The target was a DcrB-related protein from Morganellaceae.

Target sequence: MYTINEAQFLIPSTTWKDSSMNVFREPHSQCSLIVARSELSKGKTFKEELKIQCEQLKQVATNITISPFNIITLNETNYIEALETNISFLRNGSKFYQRQLAILLADNNRILLFSYTSPQPFNDEDEQYWVKLKNSIVLTD

Starting minibinder sequence: SKEKLKQLISGSQMYLGPFQGKPAQLRTALLELQEKIEKGKGKEEAKKAAKELVEEQRENFADKEEQDEAVEFLKKIVDVYFAN

Structure prediction before any mutation:
């Protein structure tokens, strides 16, 4: 059974990969939160995978800045390997500011991505939300 | 290589948040583009496919400007992949 907020339903089989994305928008500020999914490449560590993706992204994005990854632990009782970075970039002349969090799931293969994007520099409320987000994450196995 | 393409497509998801339309549908276009490249399409064929994939999804964009940005975004991905 696959569960979303509104319903549960069957996926054809367990061989089908979940490539879904969750998108949340705040209409007044135009901030967004994306939850996305990817996989660790064979033979790569979690940190190596994200460094490679960021280097490749630098070739696609215009005027992108990516801070070094911060290694963090989510939830003191469940040690979850996570990497956090700050990103800024231009798209069509407009500057965007992004906080990104990547979590390596327990199977050491699936990666869960949280991306909070603002068309303005982050203020104190954005930073407080980001801390609340990280503290609120509960992984299901 | 196929691993580099997969990493590039996976990383590109961070750009979808600013799109006002339906970024999940644009992600579908990304995955279809990946499949076409893996099946052996060359650079120019992949760029043509990128434009066609976005045009098939035109109702999922807020306006023509956003649609054009999506086309250019997918074409940049093709350029980056074939440059390596």
């Amino acid at each position: 059974m696959y569960t979303i907020n509104e319903a549960q339903f069957l996926i054809p089989s367990t061989t089908w990969k979940d490539s879904s994305m969750n998108v949340f928008r705040e209409p007044h500020s135009q901030c967004s939160l994306i939850v996305a999914r990817s996989e660790l490449s064979k033979g790569k560590t979690f940190k190596e995978e994200l460094k490679i993706q960021c280097e490749q992204l630098k070739q696609v994005a215009t005027n992108i800045t990516i801070s070094p990854f911060n290694i963090i632990t989510l939830n003191e009782t469940n040690y979850i390997e996570a990497l956090e970075t700050n990103i800024s970039f231009l798209r069509n002349g407009s500057k965007f500011y992004q906080r990104q969090l990547a979590i390596l799931l327990a199977d050491n293969n699936r990666i869960l991505l949280f991306s909070y994007t603002s068309p303005q520099p982050f203020n104190d409320e954005d930073e407080q939300y980001w801390v609340k987000l990280k503290n609120s994450i509960v992984l299901t196995d | 290589s196929k691993e580099k393409l997969k990493q590039l497509i996976s990383g590109s998801q961070m750009y979808l948040g600013p799109f006002q339309g339906k970024p999940a549908q644009l992600r579908t276009a990304l995955l279809e583009l990946q499949e076409k490249i893996e099946k052996g399409k060359g650079k120019e064929e992949a760029k043509k496919a990128a434009k066609e994939l976005v045009e098939e999804q035109r109702e999922n964009f807020a306006d023509k400007e956003e649609q054009d940005e999506a086309v250019e975004f997918l074409k940049k991905i093709v350029d980056v992949y074939f440059a390596n």

Nothing here was measured: all structures and effects on binding were computed predictions.

The first design combined E69S and I77W in the binder's helix 4. Glu69 had formed a salt bridge with target Arg91 and a hydrogen bond with target Asn92, while Ile77 had rested on target Val60. Introducing these swaps brought a decline in predicted binding, and the starting design remained the incumbent. The variant could not be placed reliably. Loss of the charge pair was a plausible cause, as was crowding by tryptophan.

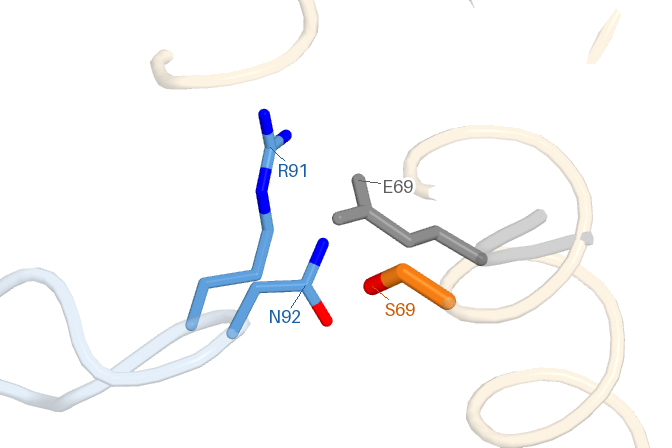
E69S beside target Arg91 and Asn92, with the old side chain gray, the new one orange and target residues blue. These views use one predicted model apiece and draw its polar contacts as dashes; the text counts only contacts that most of the models share.

The next design carried Q13H, F19I and R27V. On the target, the original glutamine had touched Met21 and Ala36, the phenylalanine Arg25 and Arg91, and the arginine Ser19 and Met21. The predicted affinity conferred by these swaps trailed that of the incumbent. No dependable structure emerged to show which swap was responsible.

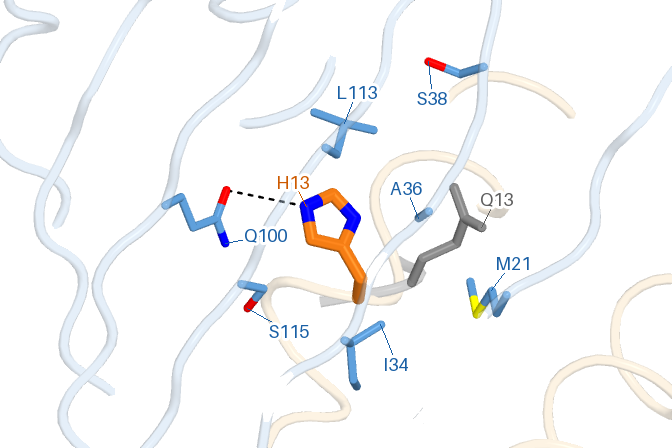
Q13H among target Met21, Ile34, Ala36 and Ser38.

E3D, F19W, Q20I and E69K came together. Binder Glu3 and Gln20 had only grazed the target, whereas Phe19 had lain against target Arg91 and binder Glu69 had paired with its charge. The swaps yielded a binder expected to grip less firmly than the incumbent. Its position was uncertain, but lysine at 69 may have turned attraction to that arginine into repulsion.

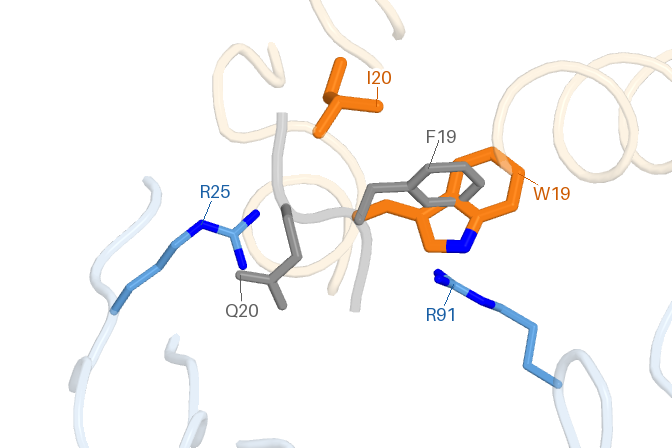
F19W and Q20I, overlaid on the earlier design's pose, near target Arg25 and Arg91.

Q13K and R27Y replaced two binder residues that had touched target Met21; the arginine had also hydrogen-bonded to the backbone of target Ser19. Benchmarked against the incumbent, this variant ranked lower for predicted binding. Without a trustworthy complex, the added charge at 13 and the aromatic ring at 27 both remained possible causes.

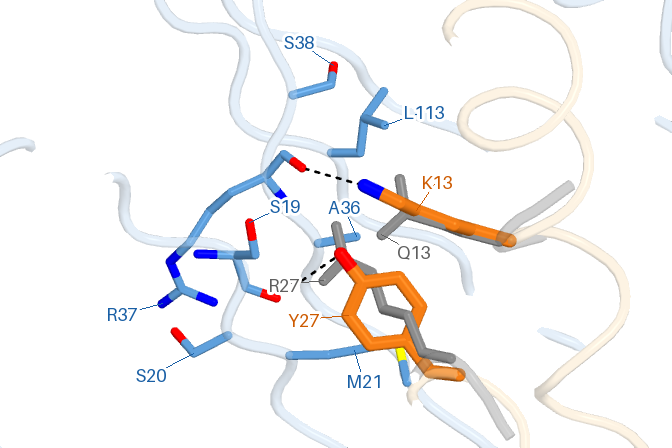
R27Y and Q13K with target Ser19, Met21, Ala36 and Arg37.

Another design paired Q7M with F73K. Binder Gln7 had hydrogen-bonded to target Ser41 and Glu49, and binder Phe73 had covered target Val60. In this binder, the swaps reduced predicted binding. The new contacts were unresolved, although methionine could not have reproduced the amide's hydrogen bonds, and lysine was probably a poorer partner for valine.

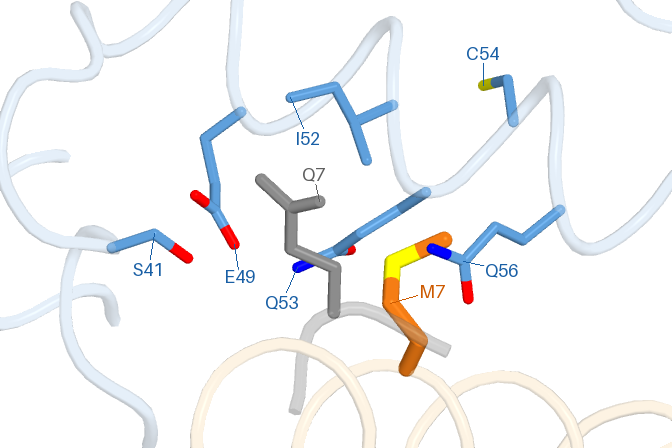
Q7M beside target Ser41, Glu49 and Ile52.

L16R and G17Q altered neighbours in the binder's helix 1. Leu16 had leaned on target Met21, and the backbone of binder Gly17 had hydrogen-bonded to target Arg25. With both introduced, modelled binding fell below the incumbent's. No clear binding mode was found; charging a hydrophobic contact or adding bulk in place of glycine might each have disturbed the fit.

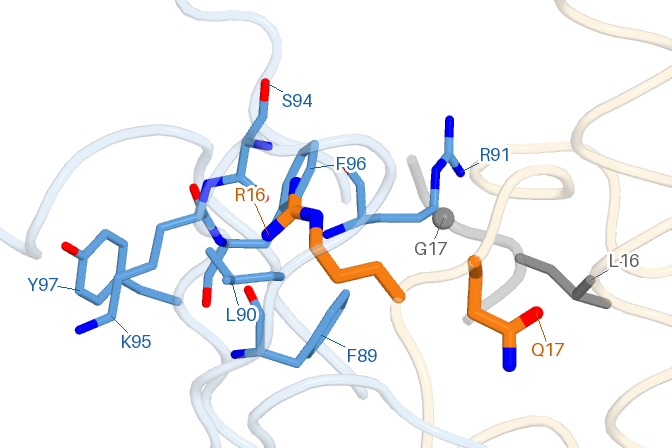
G17Q and L16R, overlaid on the earlier design's pose, with target Phe89, Arg91 and Phe96.

K6R and G11A lay earlier in the same helix. Binder Lys6 had formed a salt bridge with target Glu39 while close to the like charge of target Lys17, and binder Gly11 had scarcely reached target Gln53 and Leu57. The resulting predicted affinity exceeded the incumbent's, and both swaps were kept. Arg6 hydrogen-bonded to the target's Glu39 backbone and Ser41 and formed a salt bridge with its Glu49, while the Ala11 methyl settled against target Gln53 and Leu57. Binder Ser10 also gained hydrogen bonds to target Ser38 and Gln53. The richer polar network, the filled gap or both could have helped.

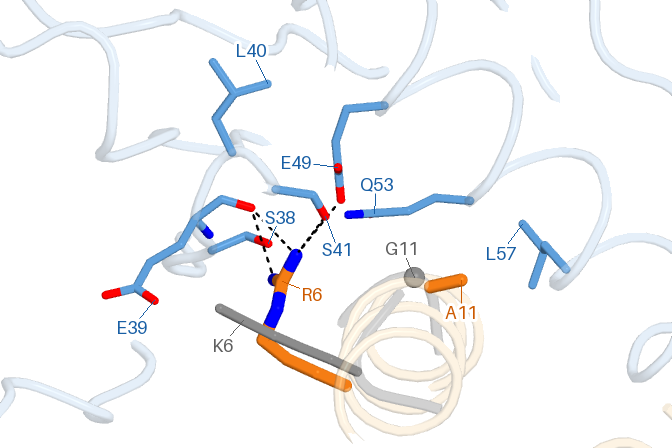
K6R and G11A with target Glu39, Ser41, Glu49, Gln53 and Leu57.

A11I, P18Q, L31N and V80Q followed. On the target, the alanine had met Gln53 and Leu57, the proline had nestled among Phe89, Arg91, Phe96 and Thr117, the leucine had brushed Ser19, and the valine had touched Gln59 and Val60. The swaps yielded a binder predicted to hold far less firmly than the incumbent. It had no reliable placement, but isoleucine at 11 and glutamine at 18 may have been too large for their sites.

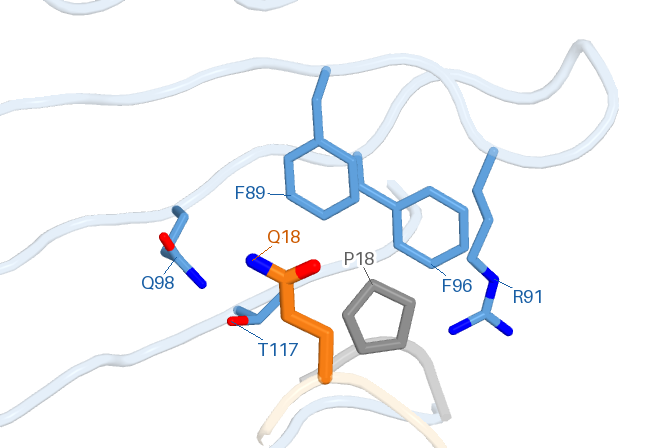
P18Q among target Phe89, Arg91, Phe96 and Thr117.

P18S and R27H replaced that same proline and the binder arginine that had contacted target Ser19 and Met21. Set against the incumbent, the variant ranked higher for predicted binding and replaced it. Ser18 preserved the packing against target Phe89, Arg91 and Phe96 and added a hydrogen bond to Arg91, suggesting that a small hydroxyl suited the site. His27 retained target Met21 but gave up Ser19, and binder Gln13 gained a hydrogen bond to the backbone of target Arg37. Neither swap could be credited alone.

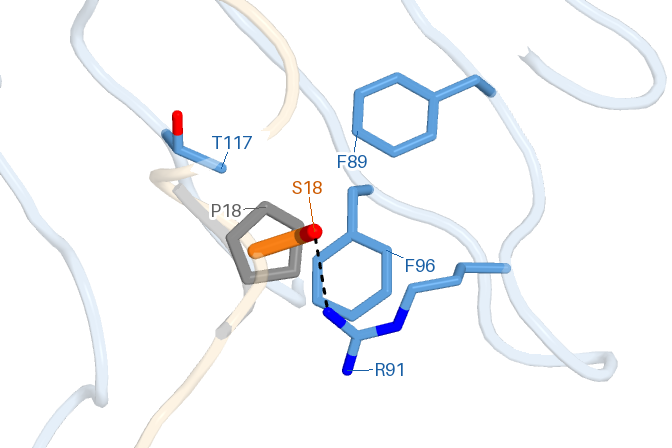
P18S among target Phe89, Arg91, Phe96 and Thr117.

The next design carried A11M, where alanine had faced target Gln53 and Leu57, and K76L, where lysine had lain on target Val60. In this binder, the pair sharply reduced predicted binding. Both new residues kept those partners and Met11 also reached target Cys54, but binder Gln7 lost target Ile52 and binder Ser10 lost its bond to target Gln53. The longer methionine may have wedged helix 1 away, though Leu76 could also have contributed.

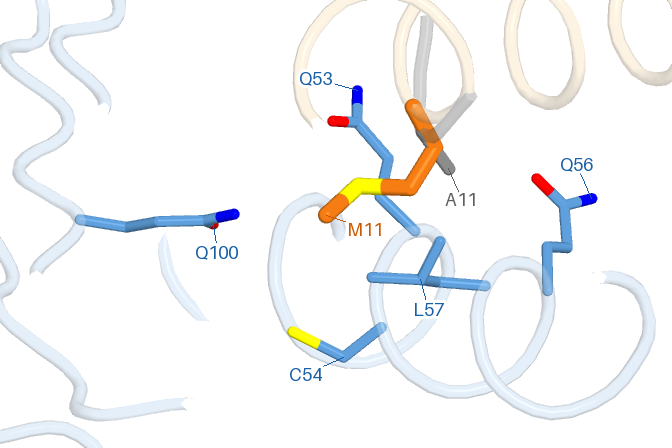
A11M beside target Gln53, Cys54 and Leu57.

Y15L was combined with A29L. Binder Tyr15 had touched target Ala61, Phe89 and Arg91, while binder Ala29 had made no lasting contact. Introducing the swaps gave an improvement in predicted binding, and this design became the incumbent. Leu15 sat against target Leu57, Ala61 and Phe89, and the backbone of binder Met14 gained a hydrogen bond to target Ser115. Leucine plausibly fitted this hydrophobic patch better; Leu29 stayed off the interface, but an indirect effect was not excluded.

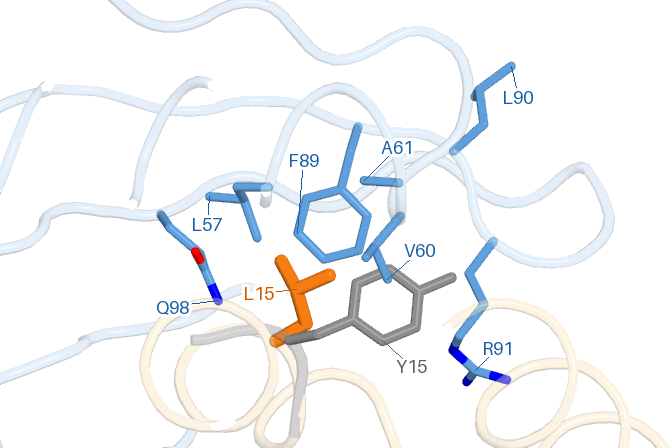
Y15L among target Leu57, Val60, Ala61 and Phe89.

L8V, L15F and S18D all fell in helix 1. Binder Leu8 had contacted target Gln56, Leu15 had occupied the hydrophobic patch, and Ser18 had hydrogen-bonded to target Arg91. The computed affinity trailed the incumbent's by a wide margin. The complex was too uncertain to interpret. Possible causes included valine's lower helix propensity, phenylalanine's bulk and the cost of burying aspartate beside aromatic rings, even near an arginine.

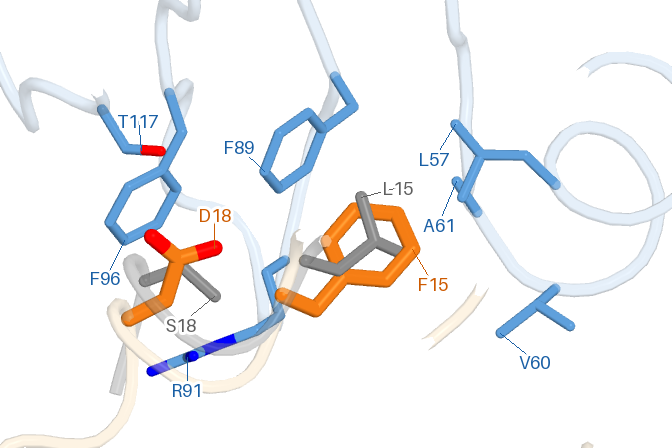
L15F and S18D with target Leu57, Phe89, Arg91 and Phe96.

K22N, A24K and N84Q changed the binder's periphery. Lys22 had lacked a stable partner, Ala24 had skimmed target Val23, and the terminal Asn84 had hydrogen-bonded to target Gln59. The swaps yielded a binder expected to grip more firmly than the incumbent, and all were carried forward. Lys24 lay against target Val23, presumably through its aliphatic stem, Gln84 bonded to target Gln56 instead, and Asn22 remained unengaged. Longer reach at 24 or 84 may have accounted for the gain.

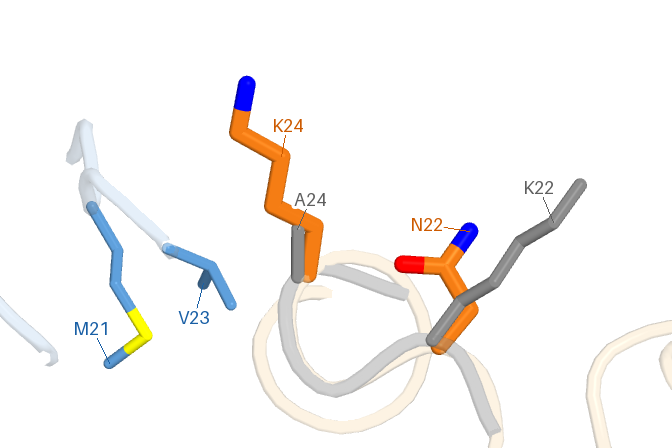
A24K and K22N with target Met21 and Val23.

A further design combined S12A, Q13R, L15A and K24L. On the target, the serine had grazed Val60, the glutamine had engaged Met21, Ala36 and Arg37, the leucine had covered Leu57, Ala61 and Phe89, and the lysine had touched Val23. Benchmarked against the incumbent, it ranked far lower for predicted binding. Ala15 hardly reached the target, Ala12 made no steady contact, and Arg13 kept only the bond to the backbone of target Arg37. Lost packing along helix 1 probably outweighed Leu24's added contact with target Met21.

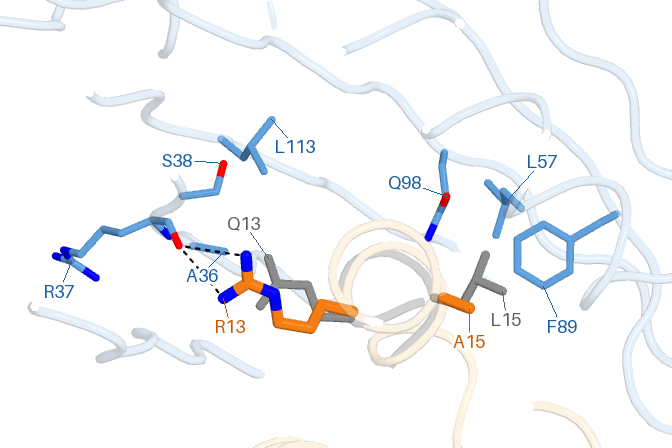
Q13R and L15A with target Ala36, Arg37, Leu57 and Phe89.

H27N and Q84R replaced a histidine resting on target Met21 and a glutamine bonded to target Gln56. In this binder, they weakened modelled binding. Asn27 still touched the methionine, but Arg84 found no stable partner, and binder Ser10 and Gln13 lost hydrogen bonds to target Gln53 and Arg37, respectively. The thinner polar network was a likely reason.

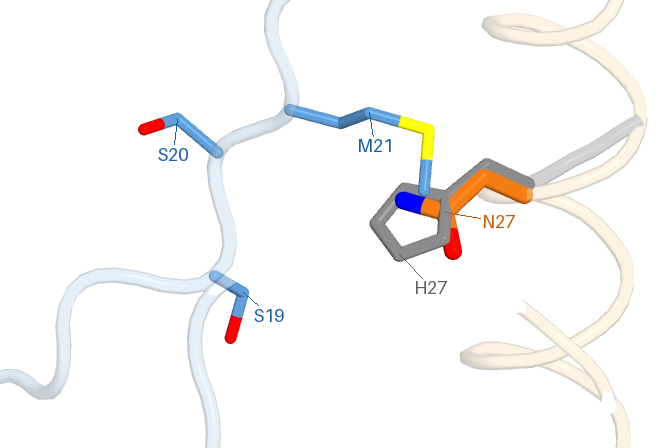
H27N beside target Ser19, Ser20 and Met21.

K4R, L31R and K76L were tried together. Binder Lys4 had brushed target Ile52 and Gln56, binder Leu31 had just reached target Ser19, and binder Lys76 had rested on target Val60. Introducing them brought a steep decline in predicted binding. The binder shifted: Leu76 met target Arg91, neither new arginine held a contact, and binder Arg6 and Gln7 lost their bonds to target Ser41. Arg6 also lost its salt bridge. K76L had now accompanied two large declines, which cast suspicion on it without isolating it.

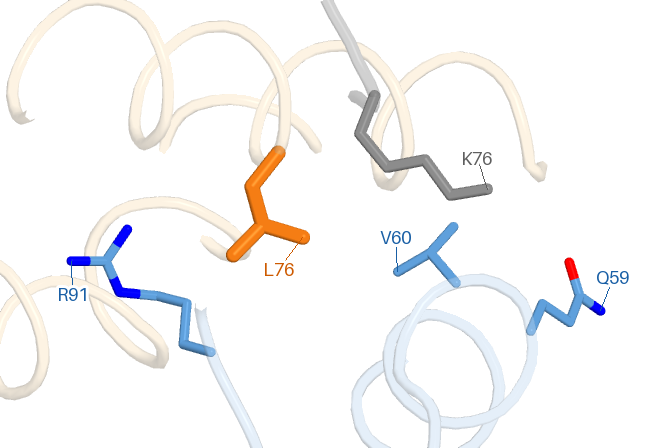
K76L with target Gln59, Val60 and Arg91.

L15M and S18L altered the binder leucine on target Leu57, Ala61 and Phe89 and the serine bonded to target Arg91. The predicted affinity they conferred fell far short of the incumbent's. Met15 no longer touched target Ala61, and Leu18 kept the backbone bond to target Arg91 but lacked serine's side-chain bond. A poorer fit at 15 and a bulky replacement for the hydroxyl at 18 were both plausible causes.

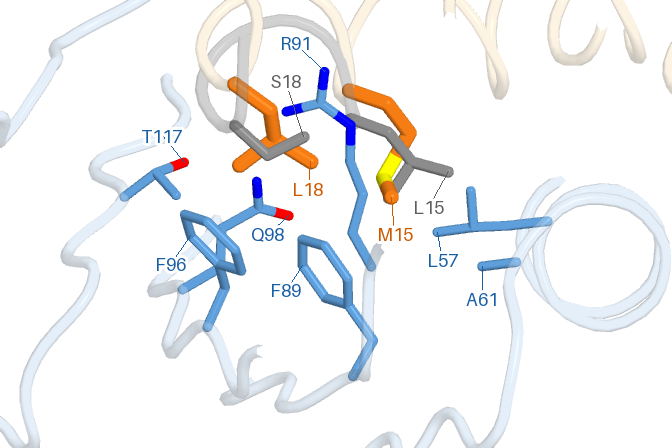
S18L and L15M with target Leu57, Ala61, Phe89 and Arg91.

S10A, P23A, E66D and E69D came next. On the target, the serine had bonded to Ser38 and Gln53, the proline had touched Val23, and the glutamate at 69 had engaged Arg91 and Asn92; binder Glu66 had no regular partner. The swaps yielded a binder predicted to grip more firmly than the incumbent, and all were retained. Asp69 preserved the salt bridge and hydrogen bond, Ala23 stayed on target Val23, and Asp66 remained free. Ala10 gave up serine's bonds, but binder Met14 gained packing with target Leu57 and a backbone bond to target Gln100, and binder Leu15 reached target Val60. Helix 1 may have seated better, though no single swap could be credited.

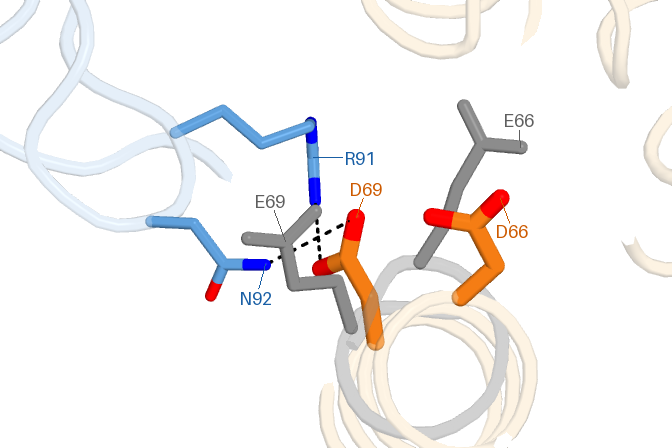
E69D and E66D with target Arg91 and Asn92.

This design was the best overall and ranked far above the start for predicted binding, with a confidently modelled interface. It carried K6R, S10A, G11A, Y15L, P18S, K22N, P23A, A24K, R27H, A29L, E66D, E69D and N84Q.

Final sequence: SKEKLRQLIAASQMLLGSFQGNAKQLHTLLLELQEKIEKGKGKEEAKKAAKELVEEQRENFADKEDQDDAVEFLKKIVDVYFAQ

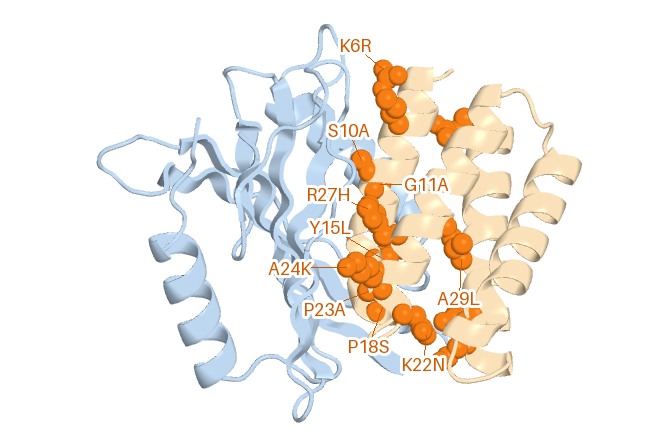
The whole final complex, with the target pale blue, the binder pale orange and side chains that differ from the start as orange spheres.

The predictions favored an interface carried by the binder's helix 1: a small alanine at 11 against target Gln53 and Leu57, methionine at 14 and leucine at 15 on the hydrophobic surface around target Leu57, and a small hydrogen-bonding serine at 18 beside target Arg91. Neutral glutamines at binder positions 7 and 13 supplied flanking hydrogen bonds. In helix 2, Lys24 and His27 covered target Val23 and Met21. Helix 4 fared best with an acid at 69 for target Arg91 and Asn92, and with binder Phe73, Lys76, Ile77 and Val80 around target Val60, followed by a terminal glutamine reaching target Gln56.

The predictions disfavored binders with bulky residues at 11; histidine, lysine or arginine at 13; alanine, methionine or an aromatic ring in place of Leu15; glutamine, aspartate or leucine at 18; no acid at 69; or leucine at 76. Because every design changed several residues, each of these preferences remained an inference from combinations of swaps.